The target is a DUF6431 domain-containing protein from Halanaerobiales.

Target sequence: MQIIHDFKIPVKKYSELGQNNNFPHPEECPHCHDKLLKHGFYHRYVITIDNQCFWIQIRRYKCQHCKKTVSILPAFLFPRFQRSLNYIVCCMKEYLLQKKLLLYKRAVYFYLHRFTCNIPGLIAFFRDKYHSLIPFKLSRIKKATKLIKMIWSSDAQILSKEYQDHFNQCFMAL

Starting nanobody, numbered sequentially along its chain: QVQLVETGGGLVQPGGSLRLSCTASGFTLGDYYATWYRQAPGKQRELVAVINPDGSNTNYTDSVRGRFTISRDNTKNMVYLQMNSLKPEDTAVYYCNVDNSDSWGQGTQVTVSS

Backbone model:
């Protein structure tokens, strides 16, 4: 299980701080509401849009009751993606708006597939949280284009956290 | 079909060396950041090493820095992990992976035991 947290610092600074980041300590397990105890760290890497690779540490907690692990994932990541959230969103935006490939075709199509699988959830999210309606008559590609514009014109990391809080999953989930 | 296959594991004494290989089919490895992970019994899978597409930039977890070397041969569509000065704590199943992939191979077992 993962909790999205905005550390409000750049990826490079987060990487430099390592275990010295200001990690939140959630009091309760999201599943069973019992106490969470610190359970160390694990390493991830993240590739930023300038193609720099940063080695980062992810804080873990463990529930004493259900024994599930809870990780604090920085808001600059999607779960299970190695490129930064802004990199991935930018790849999709440039392809949908400009037909421009910022990354090799297979990667951009992989991102677009994941995004388009989540279009129904994104439509519901924007209706519920922002009172924004997407016309039902639009094609799947036109819906995706409108949604990526809305995400890009806002703070995509904030929207990702709000979406996670609303549905308990990210908008790039299977 | 996209597949990653790890080979080169085995039983080795402390201080020994092994060279792991990762072969990809169904895609071009040279387009990707490639990684090695390992998983010891009862532990979570951990990141070991990463290499960029052209091989010019690498990084390692602290416990292997200076002992392990990640490399690639894009003409052969292969990634390698040279493991020197092996220790019992390096015992694990080793996996390769790439960015933008949810697929894992079966891994290759490395056992360091006297």
């Amino acid at each position: 299980m993962q909790i999205i947290h905005d550390f409000k610092i750049p990826v490079k600074k987060y990487s430099e701080l390592g275990q010295n980041n200001n990690f939140p300590h959630p009091e309760e397990c999201p599943h069973c509401h019992d106490k969470l105890l610190k359970h160390g760290f694990y390493h991830r890497y993240v590739i930023t849009i300038d193609n720099q690779c940063f080695w980062i540490q992810i804080r873990r907690y463990k529930c004493q009751h259900c024994k599930k692990t809870v990780s604090i994932l920085p808001a600059f990541l999607f779960p299970r993606f190695q490129r930064s959230l802004n990199y991935i969103v930018c790849c999709m935006k440039e392809y949908l708006l400009q037909k421009k490939l910022l990354l090799y075709k297979r990667a951009v199509y992989f991102y677009l597939h994941r995004f388009t699988c989540n279009i129904p959830g994104l439509i519901a999210f924007f209706r519920d949280k922002y009172h924004s309606l997407i016309p039902f008559k639009l094609s799947r590609i036109k819906k995706a284009t409108k949604l990526i514009k809305m995400i890009w014109s806002s703070d995509a990391q904030i929207l990702s956290k709000e979406y996670q809080d609303h549905f308990n999953q990210c908008f790039m989930a299977l | 079909q996209v597949q990653l296959v790890e080979t080169g594991g085995g039983l080795v004494q402390p201080g020994g060396s092994l060279r792991l290989s990762c072969t990809a089919s169904g895609f071009t490895l040279g387009d990707y950041y490639a990684t090695w992970y390992r998983q010891a019994p009862g532990k979570q899978r951990e990141l070991v090493a990463v290499i960029n597409p052209d091989g010019s930039n690498t990084n390692y977890t602290d416990s292997v820095r200076g002992r392990f070397t990640i490399s690639r041969d894009n003409t052969k569509n292969m990634v390698y992990l040279q493991m020197n000065s092996l220790k019992p704590e390096d015992t694990a199943v080793y996996y390769c992976n790439v960015d933008n992939s949810d697929s894992w191979g079966q891994g290759t077992q490395v056992t360091v035991s006297s």

All structures here are models, and the effects on binding are predictions that no experiment has checked.

## Step 1: Positions 35 and 102

What do the replacements Thr35Gln and Asp102Pro do to the starting nanobody, our first reference?

Result: The predicted effect is negative. In the reference, Thr35 in CDR1 rests against target Tyr45, while Asp102 in CDR3 touches target Phe110 and forms a salt bridge with Arg114. Proline cannot supply that charge, but the variant has no reliable docked structure, and either replacement could be responsible.

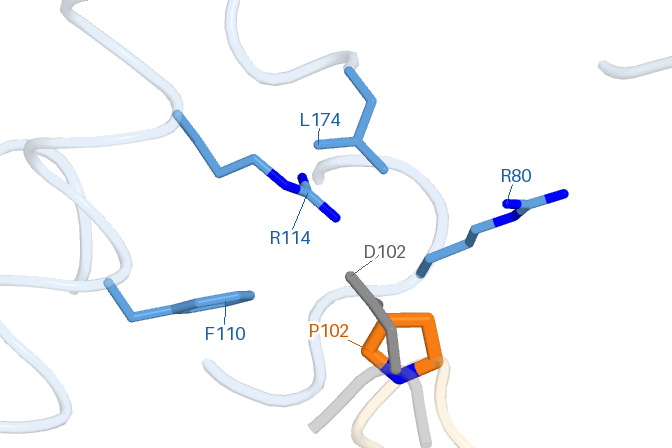
Asp102Pro is overlaid on the reference pose, with the old side chain gray, the new one orange, and target residues including Phe110 and Arg114 blue. The close-ups each come from a single predicted structure, whose polar contacts are dashed; the text follows the consensus of the predictions, so the two can differ.

## Step 2: Positions 35 and 99

How does the binder fare with Thr35Ser and Asp99Lys?

Result: The pair is expected to hurt. Binder Asp99 pairs with target Arg83, hydrogen-bonds to Tyr104 and touches Ile47 and Gln82. Lysine may be repelled by the arginine, and serine offers target Tyr45 less surface than threonine does, though the variant's placement is uncertain.

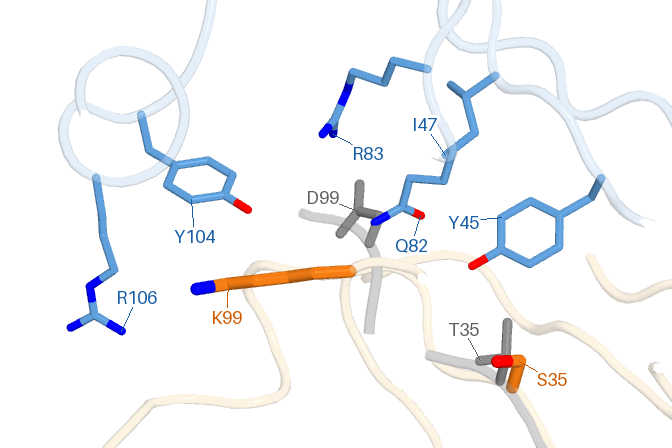
Asp99Lys and Thr35Ser are shown with target Tyr45, Arg83 and Tyr104.

## Step 3: An amide at 99

What about Asp99Gln alone?

Result: It is predicted to be deleterious. No dependable binding geometry emerges. Glutamine can form hydrogen bonds but carries no charge, which suggests that the salt bridge to target Arg83 matters.

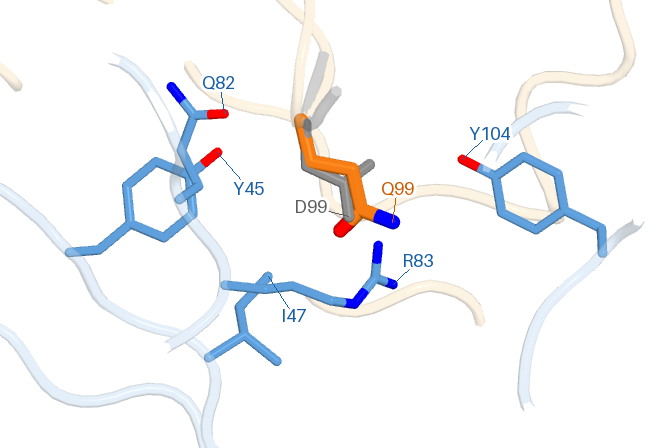
Asp99Gln appears with target Gln82, Arg83 and Tyr104.

## Step 4: Histidine at 35

What does Thr35His do in CDR1?

Result: The modelled interface improves, and this becomes the reference. Histidine keeps threonine's contact with target Tyr45 and adds a hydrogen bond to it. A ring with polar nitrogens seems well suited to tyrosine, which offers both an aromatic surface and a hydroxyl.

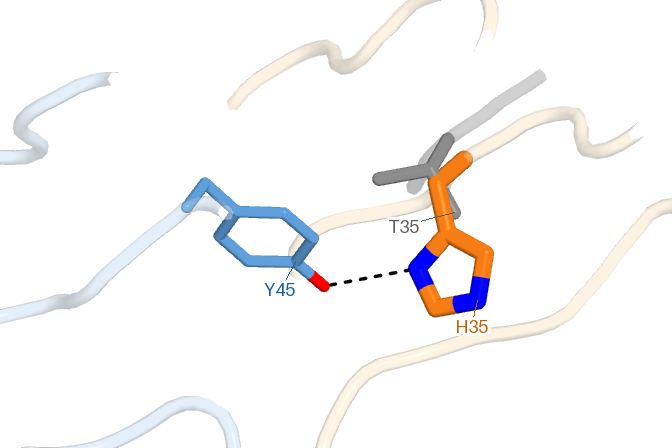
Thr35His is shown beside target Tyr45.

## Step 5: Positions 33 and 99

What follows from Tyr33Ser with Asp99Gly?

Result: The predicted effect is strongly negative. Binder Tyr33 in CDR1 covers target Ile47 and Cys53, a nonpolar patch that serine is probably too small to fill. Glycine, meanwhile, has no acid for target Arg83. Both losses may count, but the variant cannot be placed reliably.

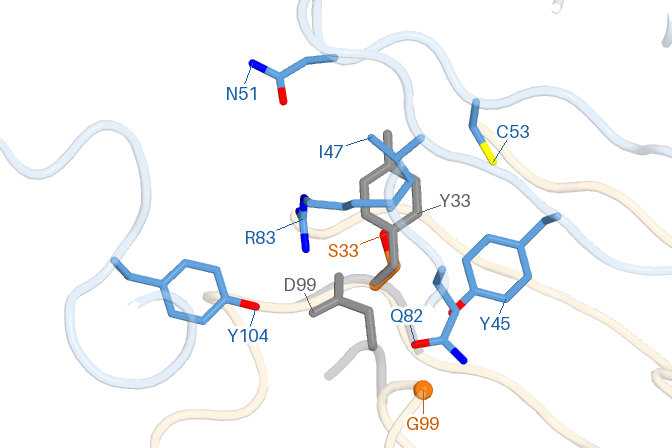
Tyr33Ser and Asp99Gly are overlaid on the reference pose near target Ile47, Cys53 and Arg83.

## Step 6: Positions 32 and 100

How do Tyr32Glu in CDR1 and Asn100Ser in CDR3 work together?

Result: They are predicted to be beneficial, and both enter the reference. Binder Tyr32 touches target Tyr104 and hydrogen-bonds to Arg106. Glu32 keeps the Tyr104 contact, adds a hydrogen bond there and forms a salt bridge with Arg106, which binder Phe27 now also touches.

Ser100 gives up asparagine's contacts with target Gln82 and Tyr111, retains Tyr104, Ala107 and Phe110, and gains hydrogen bonds to Arg106. Fuller engagement of that arginine may explain the gain, though neither replacement can be credited alone.

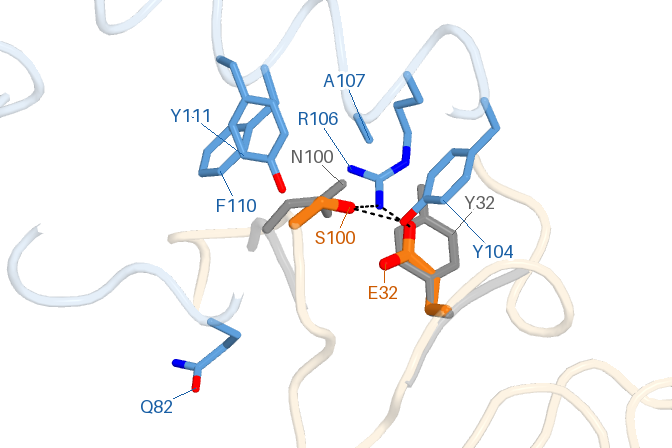
Tyr32Glu and Asn100Ser appear with target Tyr104, Arg106 and Phe110.

## Step 7: Positions 35 and 100

What if His35Thr and Ser100Asn restore two starting residues?

Result: The modelled interface deteriorates sharply, leaving no trustworthy pose. The replacements remove the histidine that bonds to target Tyr45 and the serine that bonds to target Tyr104 and Arg106. Step 4 makes the loss of histidine a plausible contributor.

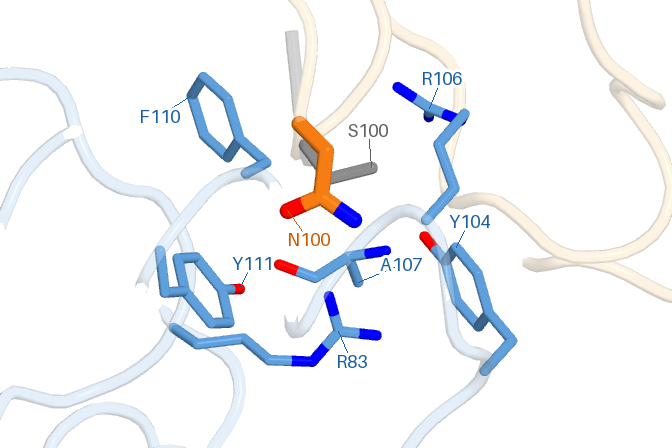
Ser100Asn is overlaid on the reference pose beside target Tyr104, Arg106 and Phe110.

## Step 8: Positions 99 and 100

And if Ser100Asn comes with Asp99Glu?

Result: This pair is expected to help and is carried forward. Glu99 preserves aspartate's links to target Gln82, Arg83 and Tyr104, losing the one to Ile47. Asn100 keeps serine's contacts except a side-chain hydrogen bond to target Arg106. These contacts do not explain the gain, although a longer acid might meet target Arg83 at a better angle.

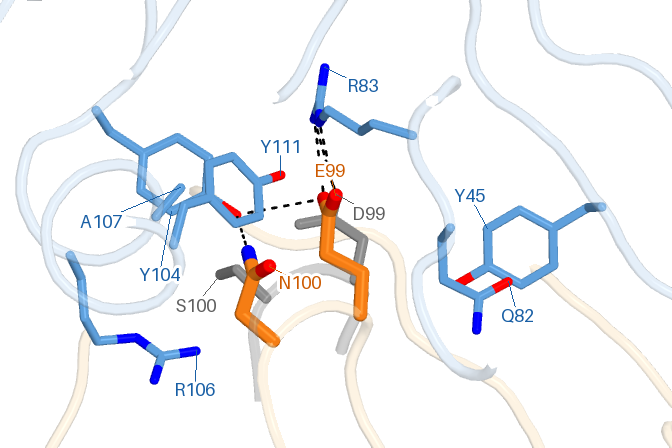
Asp99Glu and Ser100Asn are shown with target Arg83, Tyr104 and Arg106.

## Step 9: Tryptophan at 33

What does the larger ring of Tyr33Trp do?

Result: It is predicted to be roughly neutral, so the reference keeps Tyr33. Both rings lie against target Tyr45, Ile47 and Cys53, suggesting that either aromatic can cover this patch. Binder Leu47 loses its contact with target Arg44.

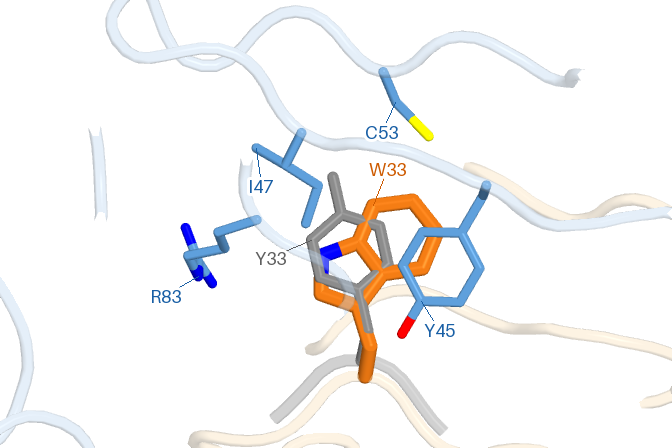
Tyr33Trp appears with target Tyr45, Ile47 and Cys53.

## Step 10: Glycine at 99

How does the design respond to Glu99Gly?

Result: The replacement is expected to hurt badly. Without a side chain, position 99 cannot make glutamate's salt bridge to target Arg83 or its hydrogen bond to Tyr104. Glycine may also loosen CDR3, though the bound arrangement is unresolved.

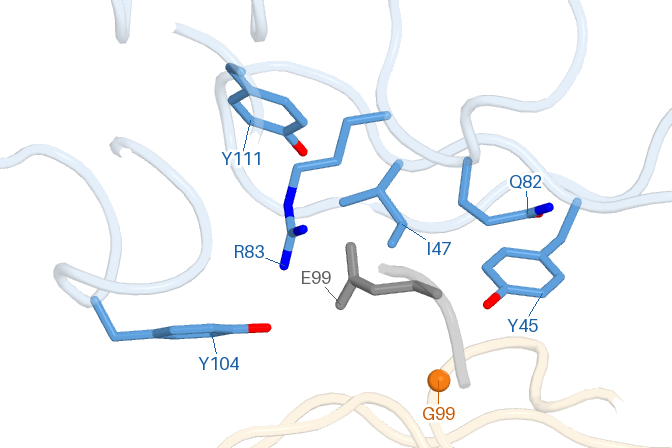
Glu99Gly is shown with target Gln82, Arg83 and Tyr104.

## Step 11: Glycines in CDR1

What happens with Glu32Gly and Tyr33Gly?

Result: The pair is predicted to be highly deleterious. It removes both the acid facing target Tyr104 and Arg106 and the ring covering target Tyr45, Ile47 and Cys53. With no credible pose, lost contacts and added flexibility both remain possible causes.

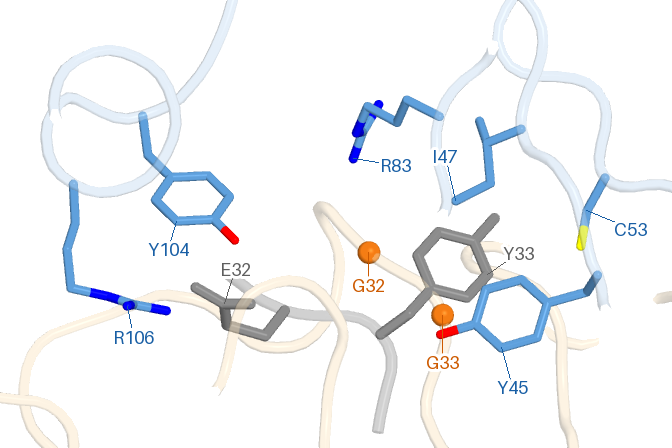
Glu32Gly and Tyr33Gly appear with target Ile47, Cys53, Tyr104 and Arg106.

## Step 12: Proline at 50

What is the effect of Val50Pro in CDR2?

Result: The predicted effect is positive, and Pro50 joins the reference. Like valine, it sits against target Tyr45 and Trp55, so its partners alone do not explain the difference. Its compact ring may fit those aromatics more snugly or steady the binder's backbone.

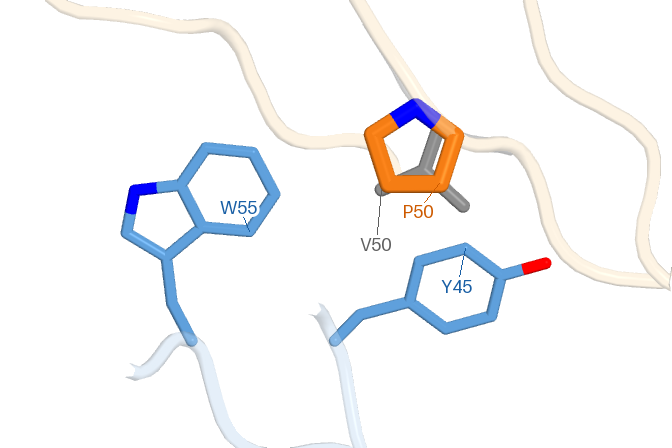
Val50Pro is shown beside target Tyr45 and Trp55.

## Step 13: Positions 33 and 35

Where do Tyr33Phe and His35Thr lead?

Result: The modelled interface deteriorates markedly. Phe33 retains tyrosine's partners, but Thr35 only grazes target Tyr45 and lacks histidine's hydrogen bond. Binder Glu32 also loses its bond to target Tyr104, and binder Leu47 its contact with target Arg44. Position 35 is the likelier cause, although the missing hydroxyl at 33 could contribute.

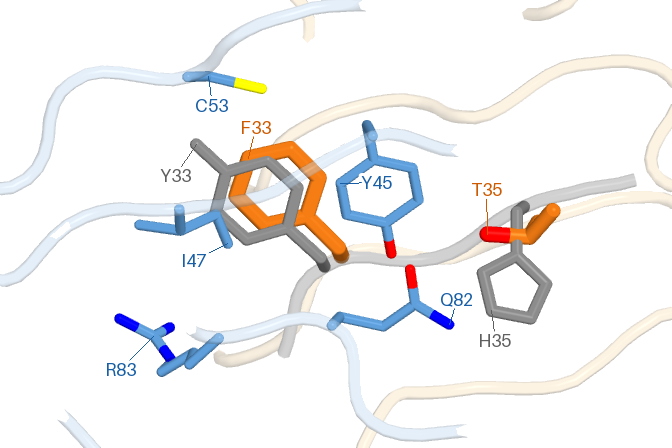
Tyr33Phe and His35Thr appear with target Tyr45, Ile47 and Cys53.

## Step 14: Glycine at 31

What does Asp31Gly do in CDR1?

Result: Little change is predicted, and the reference stands. Asp31 leans on target Tyr104, which glycine hardly reaches. Binder Glu32 loses its hydrogen bond and salt bridge, and binder Phe27 leaves target Arg106. New contacts from binder Val2, Glu99 and Asn100 to target Arg106, Tyr104 and Tyr111, respectively, may compensate.

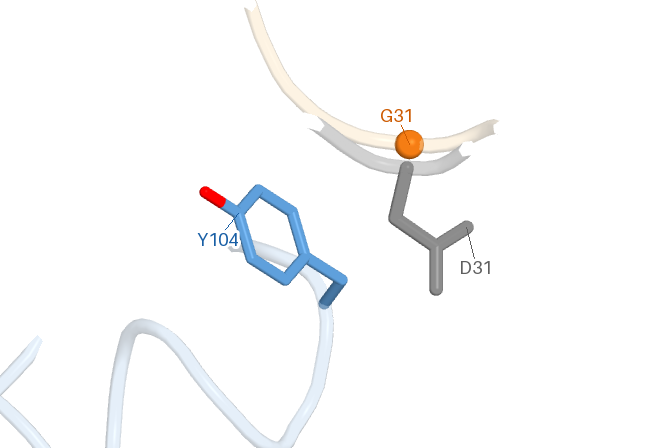
Asp31Gly is shown beside target Tyr104.

## Step 15: Positions 32 and 50

How do the reversions Glu32Tyr and Pro50Val fare?

Result: Their predicted effect is strongly negative. Tyr32 merely brushes target Arg106, giving up the salt bridge and the Tyr104 contacts, while Val50 keeps proline's partners. Binder Asn100 trades links to target Tyr104, Arg106 and Ala107 for Gln82 and Tyr111. Losing the acid probably adds to the cost of undoing step 12.

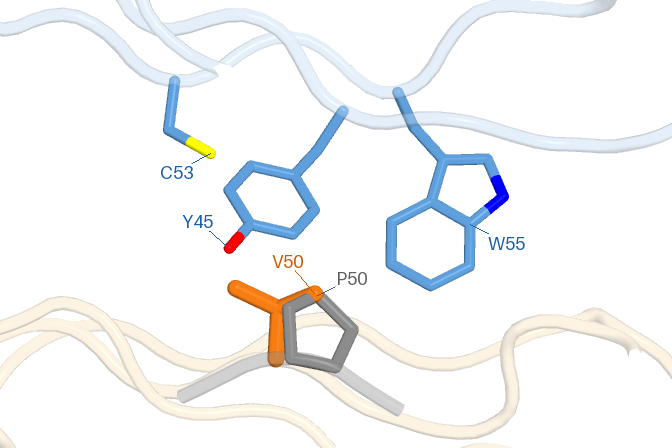
Pro50Val appears with target Tyr45, Cys53 and Trp55.

## Step 16: Positions 27 and 50

What comes of Phe27Ile in CDR1 with Pro50Gly?

Result: The combination is expected to hurt considerably. Ile27 still meets target Arg106, but Gly50 loses target Tyr45 and scarcely reaches Trp55. Target Tyr45 also loses its contact with binder Tyr33 and its hydrogen bond to His35. Although other contacts come and go, thinner packing around these aromatics is a plausible cause.

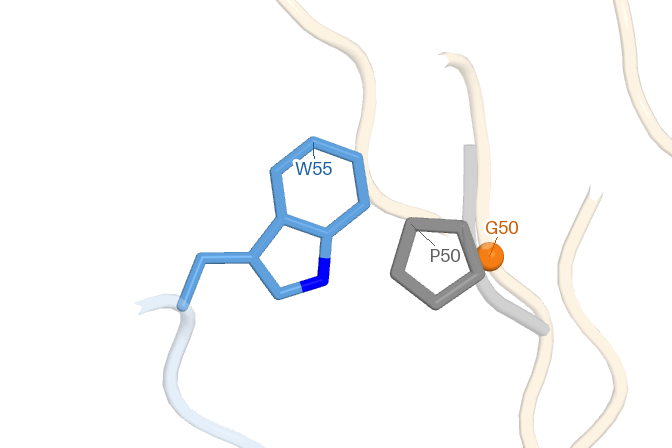
Pro50Gly is shown near target Trp55, with the reference binder overlaid on the new pose.

## Step 17: Isoleucine at 33

How does a branched side chain, Tyr33Ile, compare?

Result: It is predicted to be strongly deleterious. Isoleucine touches target Tyr45 and Ile47 but misses Cys53, and binder Phe27 loses target Arg106. Hydrophobicity alone seems insufficient here without the reach and flat shape of a ring.

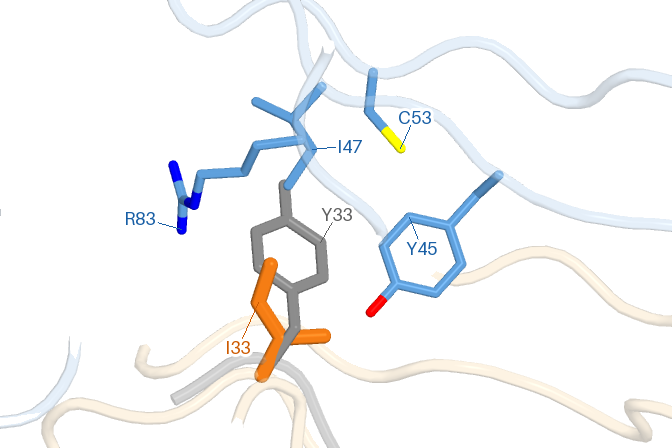
Tyr33Ile appears with target Tyr45, Ile47 and Cys53.

## Step 18: Arginine at 33

What does a long, charged side chain do in Tyr33Arg?

Result: The modelled interface deteriorates greatly. Arginine keeps target Tyr45 and Ile47, even hydrogen-bonding to the former, but loses Cys53. Binder Phe27, Leu47 and Glu99 lose links to target Arg106, Arg44 and Tyr104, respectively. A positive charge probably sits poorly on this nonpolar patch near target Arg83.

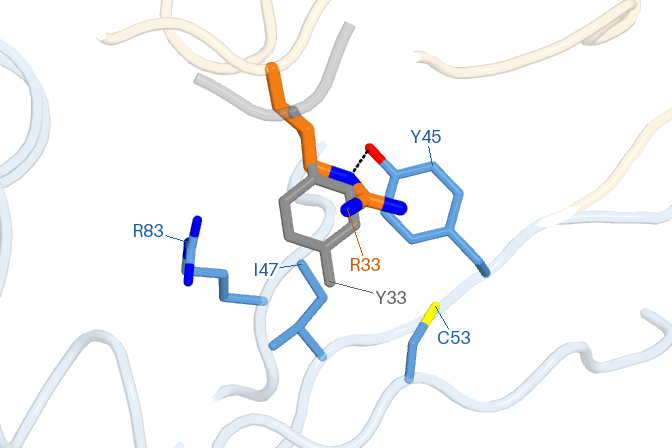
Tyr33Arg is shown with target Tyr45, Ile47, Cys53 and Arg83.

## What this target wants

The best design is the reference from step 12. It carries Tyr32Glu, Thr35His, Val50Pro and Asp99Glu, and its confidently modelled interface is far better than the starting one.

Final sequence: QVQLVETGGGLVQPGGSLRLSCTASGFTLGDEYAHWYRQAPGKQRELVAPINPDGSNTNYTDSVRGRFTISRDNTKNMVYLQMNSLKPEDTAVYYCNVENSDSWGQGTQVTVSS

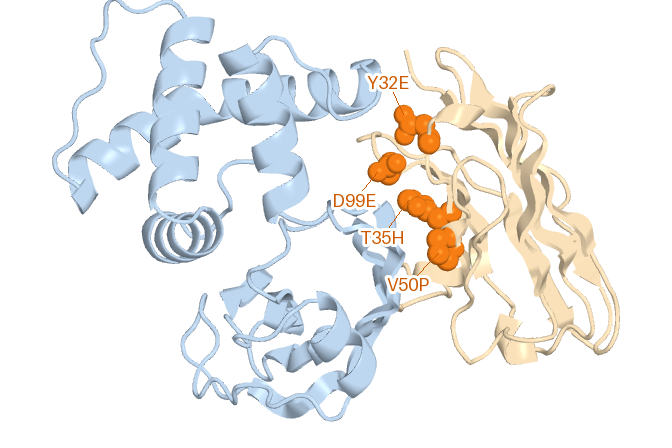
The final complex shows the target in pale blue and the binder in pale orange, with side chains that differ from the start as orange spheres.

The predictions favor acids opposite the target's arginines. The clearest case is binder position 99, facing target Arg83. Binder Glu32 and Asp102 pair with target Arg106 and Arg114, though neither position is varied alone. Between these acids in sequence, a small polar residue at 100, asparagine or serine, meets target Tyr104, Arg106 and Phe110.

Around target Tyr45, the predictions favor rings on the binder: histidine at 35 for its hydrogen bond, proline at 50 against target Trp55, and tyrosine or tryptophan at 33 to span target Ile47 and Cys53. Binder position 31 appears more forgiving, since it tolerates glycine.

The models argue against removing or reversing the charge at 99, placing isoleucine or arginine at 33, and returning to threonine at 35. On the less direct evidence of paired replacements, glycine at 32, 33 or 50 is also best avoided.